# Reshaping a minibinder against a bacterial VOC family protein

A tyrosine on one strand of the target, a bacterial VOC family protein, met both helices of the starting design, a 63-residue minibinder. All structures and binding effects described here came from calculation, not experiment.

Target sequence: MLDIEKVDHVGIRVRDKAVSIAFYERLGFRTLSDSGFEQGHPVILQHPSGVVLNLLGPSDAGGERNILMDVAEKHPGITHVSFKVASIEAAKQVLAEHGIELSGQFSYKDLRAVFIRDPDRNVIELDAYAGEEPETRTGSDGGGGYDAHP

Starting binder: QIESDFPMDDFMDIMLDSVAALAIREARRASGGNATDEELREAIRRDYREFYREMEEMMRRFQ

Computed backbone of the complex, before any changes:
């Protein structure tokens, strides 16, 4: 058995270093190391929670679509990362304050999930569980599905 | 309720991923952290059936 203890980091290929750093800073990440992105040294981002992202780059030309999540054909690969957050409503407020639009959302029982795209359309999911706490504004953004399949 | 810019088949897959995570969380809470693998599998199957039923009802309303 492998002695796996945790997820150490997630590597993410990006096109533009400065644009991607600015995006992840809005999510609360800070740059720990930036020593040669153009030479293949990752930019290492750390969140106060201990989550580590490594920005890999630069991407080759033509990277304006997510080949896994923007096409009808299902290609193998890592499709997304999911971060657990304490409150989905607080997370949505932070996203709105930074002008980050939702790429998707749904709820089921206590689960509340929202999805966003980074500047290269990599998929990030945020999950929370509603529990018994008094709720602020629920259901107001839970409009019907748009892509109903006939 | 359900909104995305993903291809629908892909969005269904990743929603089920999160539904399974919820089922595991709930089963562990209900057992005080002592859920057996079989109990976890049954919880996942139950939530999959319930989620599919809700999706089918939603689709029927839009037809």
């Amino acid at each position: 058995m492998l002695d796996i203890e945790k997820v150490d980091h997630v590597g993410i290929r990006v096109r533009d270093k400065a644009v991607s750093i600015a995006f992840y800073e809005r999510l609360g990440f800070r740059t720990l190391s930036d020593s040669g992105f153009e030479q293949g040294h990752p930019v290492i981002l750390q969140h106060p929670s201990g989550v580590v992202l490594n920005l890999l780059g630069p991407s080759d030309a033509g990277g304006e679509r997510n080949i896994l999540m923007d096409v009808a054909e299902k290609h193998p690969g890592i499709t997304h990362v999911s971060f657990k957050v304490a409150s989905i409503e607080a997370a949505k407020q932070v996203l709105a304050e930074h002008g980050i639009e939702l790429s998707g959302q749904f709820s089921y029982k206590d689960l509340r999930a929202v999805f966003i795209r980074d500047p290269d359309r990599n998929v990030i999911e945020l999950d929370a569980y509603a529990g018994e706490e008094p709720e602020t504004r629920t259901g107001s953004d839970g409009g019907g599905g748009y892509d109903a399949h006939p | 309720q359900i909104e995305s810019d993903f291809p629908m088949d892909d969005f269904m897959d990743i929603m089920l991923d999160s539904v399974a995570a919820l089922a595991i969380r709930e089963a562990r809470r209900a057992s005080g952290g002592n859920a057996t693998d079989e109990e976890l599998r049954e919880a996942i199957r139950r939530d999959y059936r319930e989620f599919y039923r809700e999706m089918e009802e939603m689709m029927r309303r839009f037809q």

That tyrosine was target Y108. Nearby, the binder's first helix lay across target F106, F115 and M69, while its N-terminal loop paired with the backbone of target S103 and Q105. Each candidate carried mutations in the binder and was compared with the template, the best design up to that point.

## Q1L and D9W

Q1L with D9W was predicted to weaken binding, and the template stayed. At the binder's N-terminus, leucine rested against target Q105, which glutamine had only grazed. In the first helix, tryptophan merely brushed target K74, as aspartate had. Both mutations may have added hydrophobic surface with little to bury it.

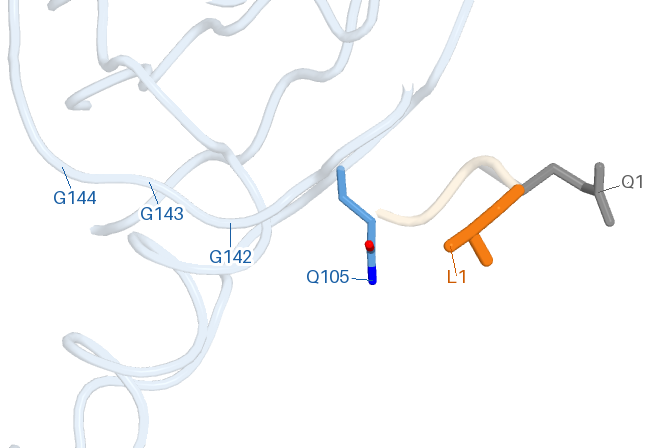
Q1L near target Q105, with the old side chain in gray, the new one in orange and target residues in blue. The close-ups each come from a single predicted structure, whose polar contacts are dashed; the discussion ignores those that don't recur across predictions.

## F6M and D10Q

The candidate with F6M and D10Q was modelled as a tighter binder and became the template. In the first helix, D10 had simply leaned on target M69. Glutamine kept that contact and hydrogen-bonded to the backbone of target L68, V71 and E73, its amide offering donors that a carboxylate lacks.

In the binder's loop, methionine retained target M69 and V123 but gave up phenylalanine's packing against S103, F115 and R117. The new hydrogen bonds offer a plausible reason for the gain, though neither mutation was tried alone.

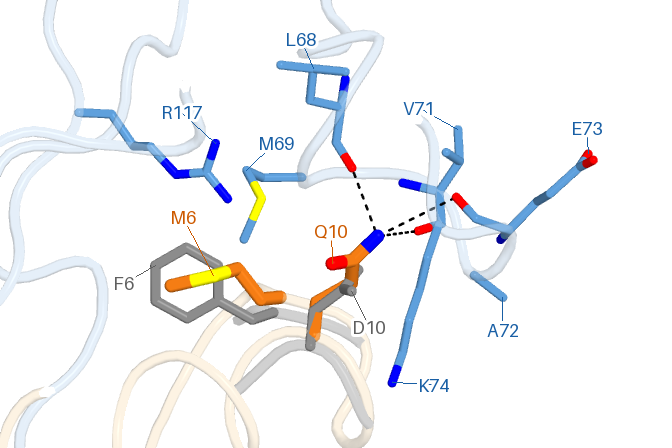
F6M and D10Q with target L68, M69, V71, E73 and R117.

## D5A and R29T

The predicted affinity with D5A and R29T trailed that of the template, so both were dropped. Binder D5 had tied the loop down through salt bridges to target R117 and R121 and a backbone hydrogen bond to S103; alanine kept none of these. In the first helix, threonine lost R29's salt bridge to target E132. Removing complementary charges probably caused the decline.

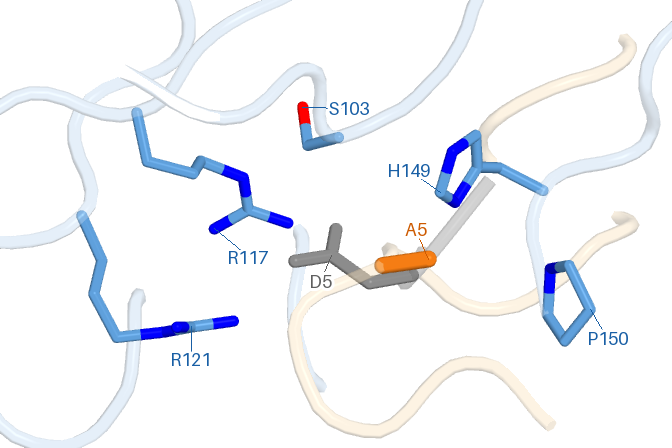
D5A with target S103, R117 and R121.

## S18N and R25F

S18N with R25F appeared detrimental to modelled binding and was not kept. Both positions lay in the first helix. Asparagine preserved serine's contact with target F106 and hydrogen bond to E125, and also reached L111. Phenylalanine stayed against target Y129 but could not replace arginine's salt bridge to E132. Binder E26 and D47 lost polar contacts too, and these losses may have outweighed gains elsewhere.

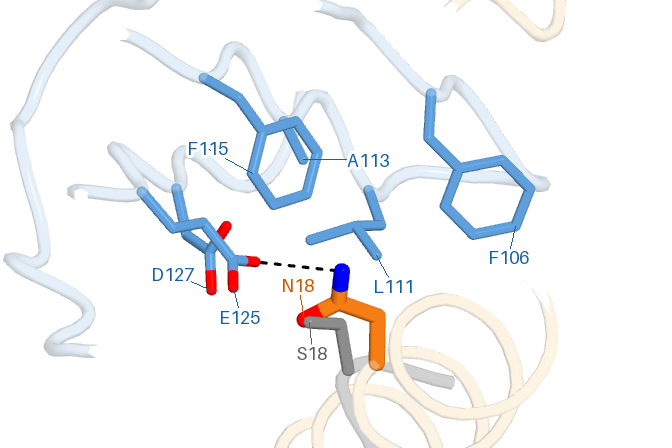
S18N among target F106, L111, F115 and E125.

## Q1M and F11L

The computed effect of Q1M and F11L was to weaken binding, leaving the template unchanged. Methionine remained as loosely engaged at the terminus as glutamine. In the first helix, leucine still met target F115. The contacts did not explain the result, although an aromatic ring may cover that phenylalanine better.

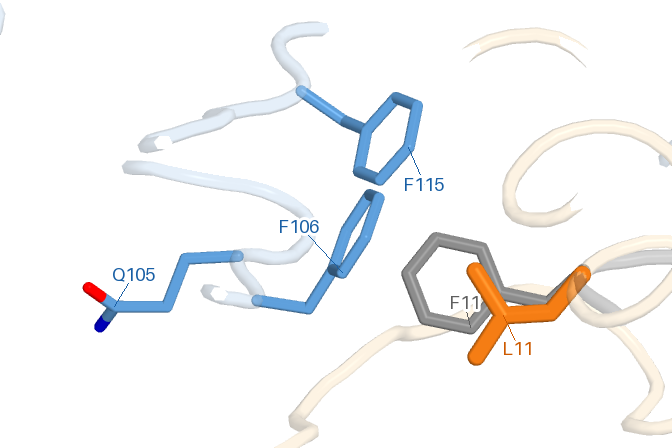
F11L with target Q105, F106 and F115.

## E3N and F11E

With E3N and F11E, the binder was predicted to be far looser than the template, and the pair was discarded. Loop position 3 lost its backbone hydrogen bond to target Q105. Glutamate at position 11 gave up the packing on target F115, a nonpolar surface ill suited to a charge. Binder Q10 and I14 also lost contacts, suggesting that the disturbance spread along the helix.

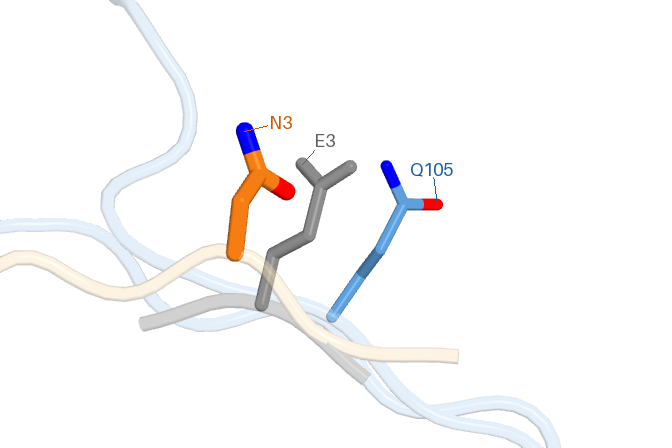
E3N beside target Q105.

## E3S, I14L and F62A

The predicted affinity conferred by E3S, I14L and F62A exceeded that of the template, and all three were carried forward. Serine preserved the loop's backbone bond to target Q105. In the first helix, leucine sat against target M69, H80 and F115, just as isoleucine had. Position 62, in the second helix, made no lasting target contact in either form.

Unchanged partners left the gain unexplained. Leucine generally suits a helix better than isoleucine does, but its contribution was not isolated.

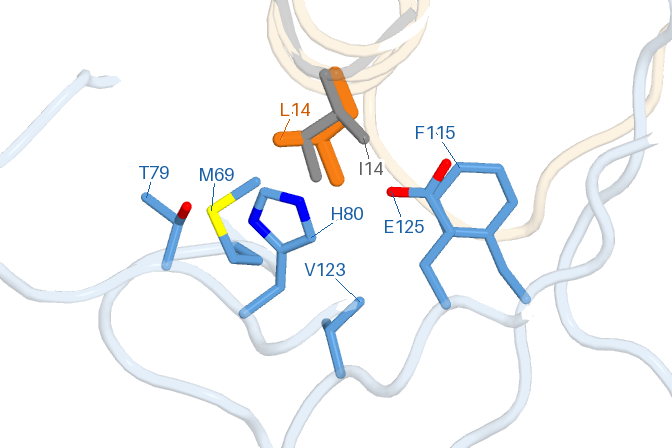
I14L among target M69, H80, F115 and V123.

## Q1E and D5L

Q1E with D5L appeared harmful to predicted binding, so the template stood. The terminal residue still only skimmed the target. Unlike the earlier alanine, leucine at position 5 held on to target S103, yet it too lost the salt bridges to R117 and R121. Together, the two candidates suggested that aspartate's charge mattered, despite its closeness to the acidic target D70.

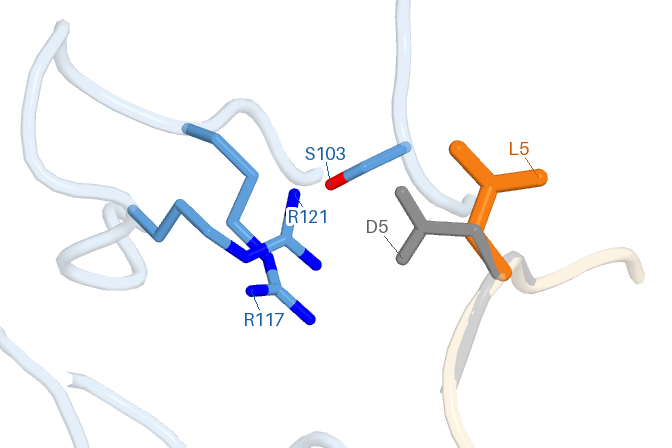
D5L with target S103, R117 and R121.

## A21I and R29K

A21I and R29K left computed binding about as it was, and the template was retained. In the first helix, isoleucine grazed target Y129 much as alanine had. Lysine did not maintain arginine's salt bridge to target E132, hinting that this bridge contributed little.

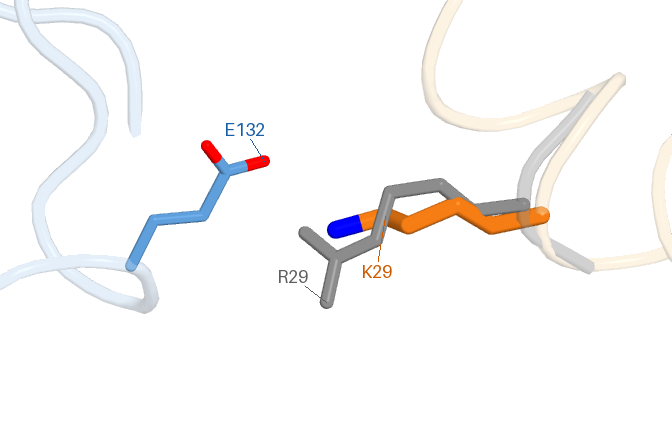
R29K near target E132.

## S3F and L22F

The candidate with S3F and L22F was expected to bind more tightly and became the template. F3 kept the loop's backbone bond while adding packing against target L102, G104 and Q105. In the first helix, F22 placed a broader side chain among leucine's former partners, target Y108, K109, L111 and Y129. Either ring, or both, may have buried enough surface to offset the loss of binder E26's salt bridge to target K109.

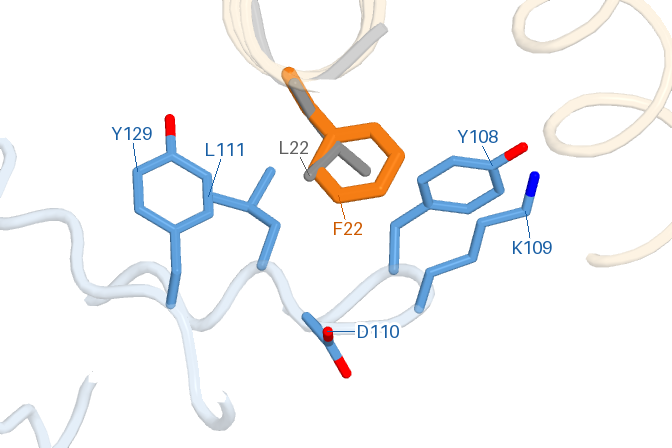
L22F among target Y108, K109, L111 and Y129.

## S4N, V19F and F51Y

Predicted affinity with S4N, V19F and F51Y fell far below the template's, and none was kept. Loop position 4 remained peripheral. F19, in the first helix, touched target Y108 as valine had, while Y51, in the second, kept target Y108 but lost F106. Binder D47 also lost its hydrogen bonds and packing with target Y108. Extra bulk around that tyrosine may have spoiled an already close fit.

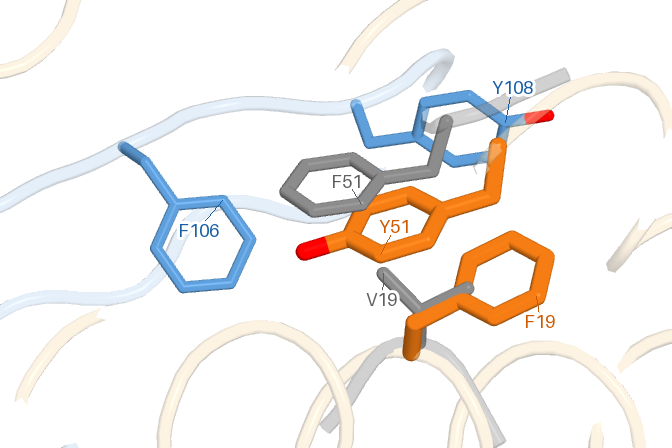
V19F and F51Y with target F106 and Y108.

## D47Y and E50A

D47Y with E50A looked unfavorable for modelled binding and was set aside. Both acids in the second helix had formed salt bridges with target K109, and both bridges vanished. Tyrosine retained packing and a backbone hydrogen bond with target Y108 but lost aspartate's side-chain bond, while alanine scarcely reached the ring. This patch seemed to prefer acidic partners.

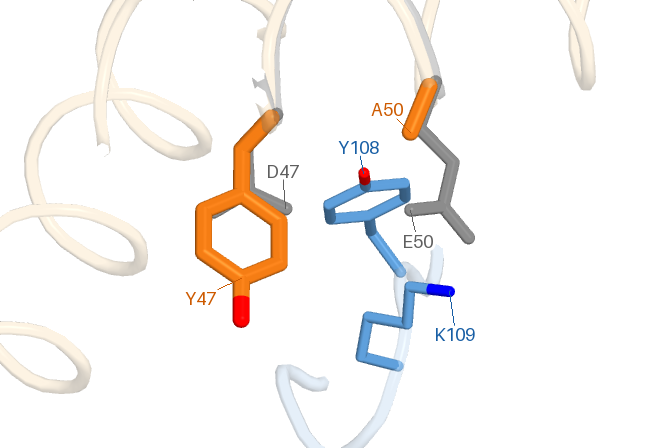
D47Y and E50A with target Y108 and K109.

## D13G and R29A

D13G and R29A were predicted to weaken binding, so the template remained. Glycine removed the first helix's salt bridge to target K74 and may also have made that helix more flexible. Alanine made no stable contact, but R29 had only brushed target E132 in this template. That made D13G the likelier cause.

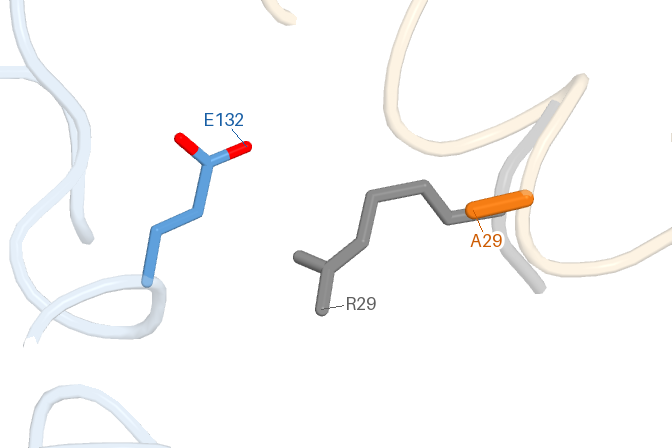
R29A near target E132.

## Q10R and D47S

The binder carrying Q10R and D47S was modelled as much looser and was not adopted. Arginine still bonded to the target loop's backbone, exchanging E73 for A72, but brought a positive charge close to target K74. Serine lost D47's salt bridge to target K109 and its side-chain hydrogen bond to Y108. Poorer charge matching at both sites could account for the drop.

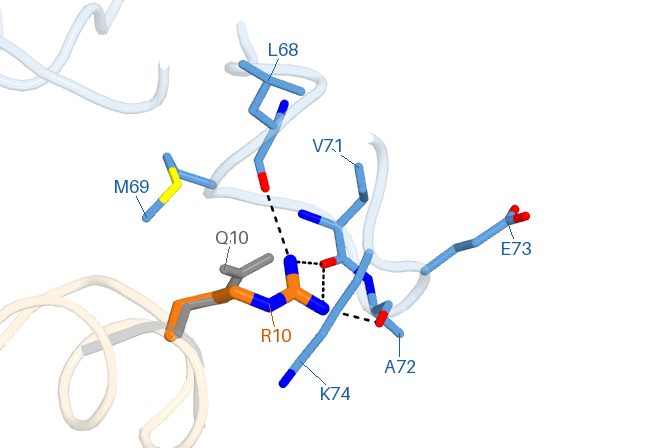
Q10R with target L68, V71, A72, E73 and K74.

## F3M and M15Y

The computed affinity with F3M and M15Y lagged far behind that of the template, which was kept. Methionine retained phenylalanine's partners. In the first helix, tyrosine stayed on target F106 and added a hydrogen bond to the backbone of target S107. However, binder I2 and F51 both lost contact with target F106, even as binder F11 gained it. The new ring may have displaced useful neighbors.

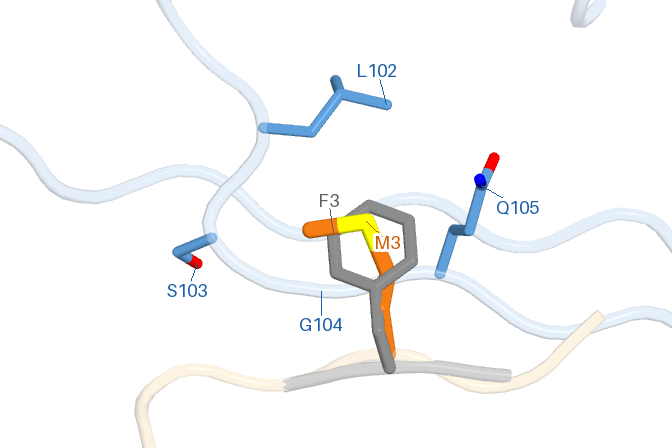
F3M along target L102, S103, G104 and Q105.

## Q10L and D13T

Q10L with D13T appeared strongly detrimental to predicted binding, and neither was retained. Leucine lay against target M69 and K74, but its side chain could not make glutamine's hydrogen bonds to the loop backbone. Threonine lost the salt bridge to target K74. Binder D9 took over that pairing, apparently without making up for the losses.

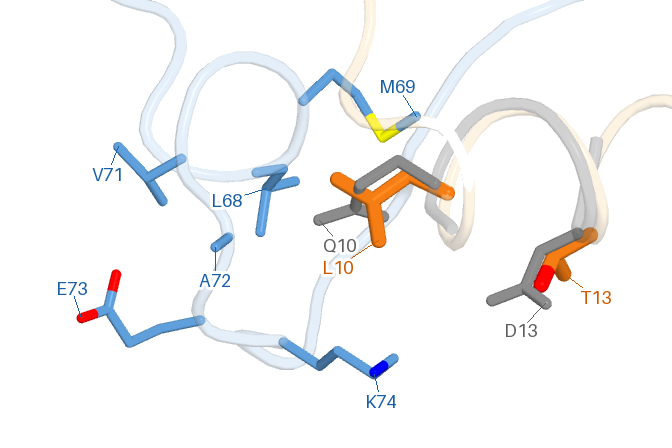
Q10L and D13T with target L68, M69, V71, E73 and K74.

## The resulting design

The best design was the template established by S3F and L22F. Relative to the start, it carried E3F, F6M, D10Q, I14L, L22F and F62A, and its predicted binding was far better.

Final binder: QIFSDMPMDQFMDLMLDSVAAFAIREARRASGGNATDEELREAIRRDYREFYREMEEMMRRAQ

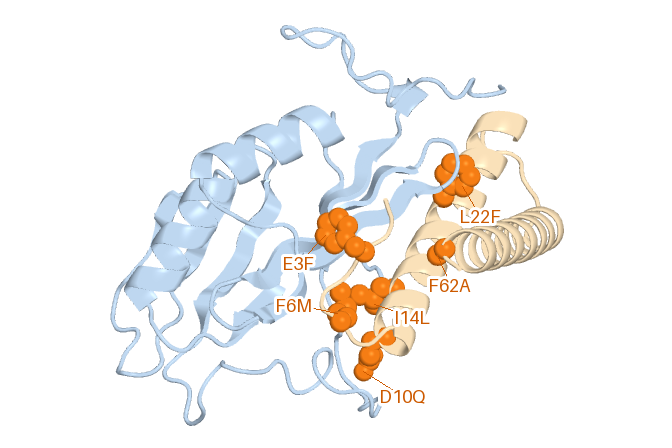
The whole final complex, with the target in pale blue, the binder in pale orange and side chains that differ from the start as orange spheres.

## What this target wants from a binder

Because mutations came in groups, preferences at single positions remained inferences. The predictions favored a nonpolar face, with binder M6, F11 and L14 over the patch around target M69 and F115, and binder M15, V19 and F51 around target F106 and Y108. Phenylalanine suited binder positions 3 and 22, with position 3 keeping its backbone bond to target Q105.

Around that face, they favored specific polar partners: a neutral glutamine at position 10 for the target loop's backbone, and a small serine at 18 for target E125. Acids suited the target's basic residues, with binder D5 facing R117 and R121, binder D13 facing K74, and binder D47 and E50 facing K109.

The predictions disfavored removing those acids, placing a charge at position 11, replacing Q10 with arginine or leucine, and crowding positions 15, 19 and 51 with larger side chains. Candidates that added hydrophobic bulk at the peripheral positions 1, 9 and 21 showed no predicted benefit.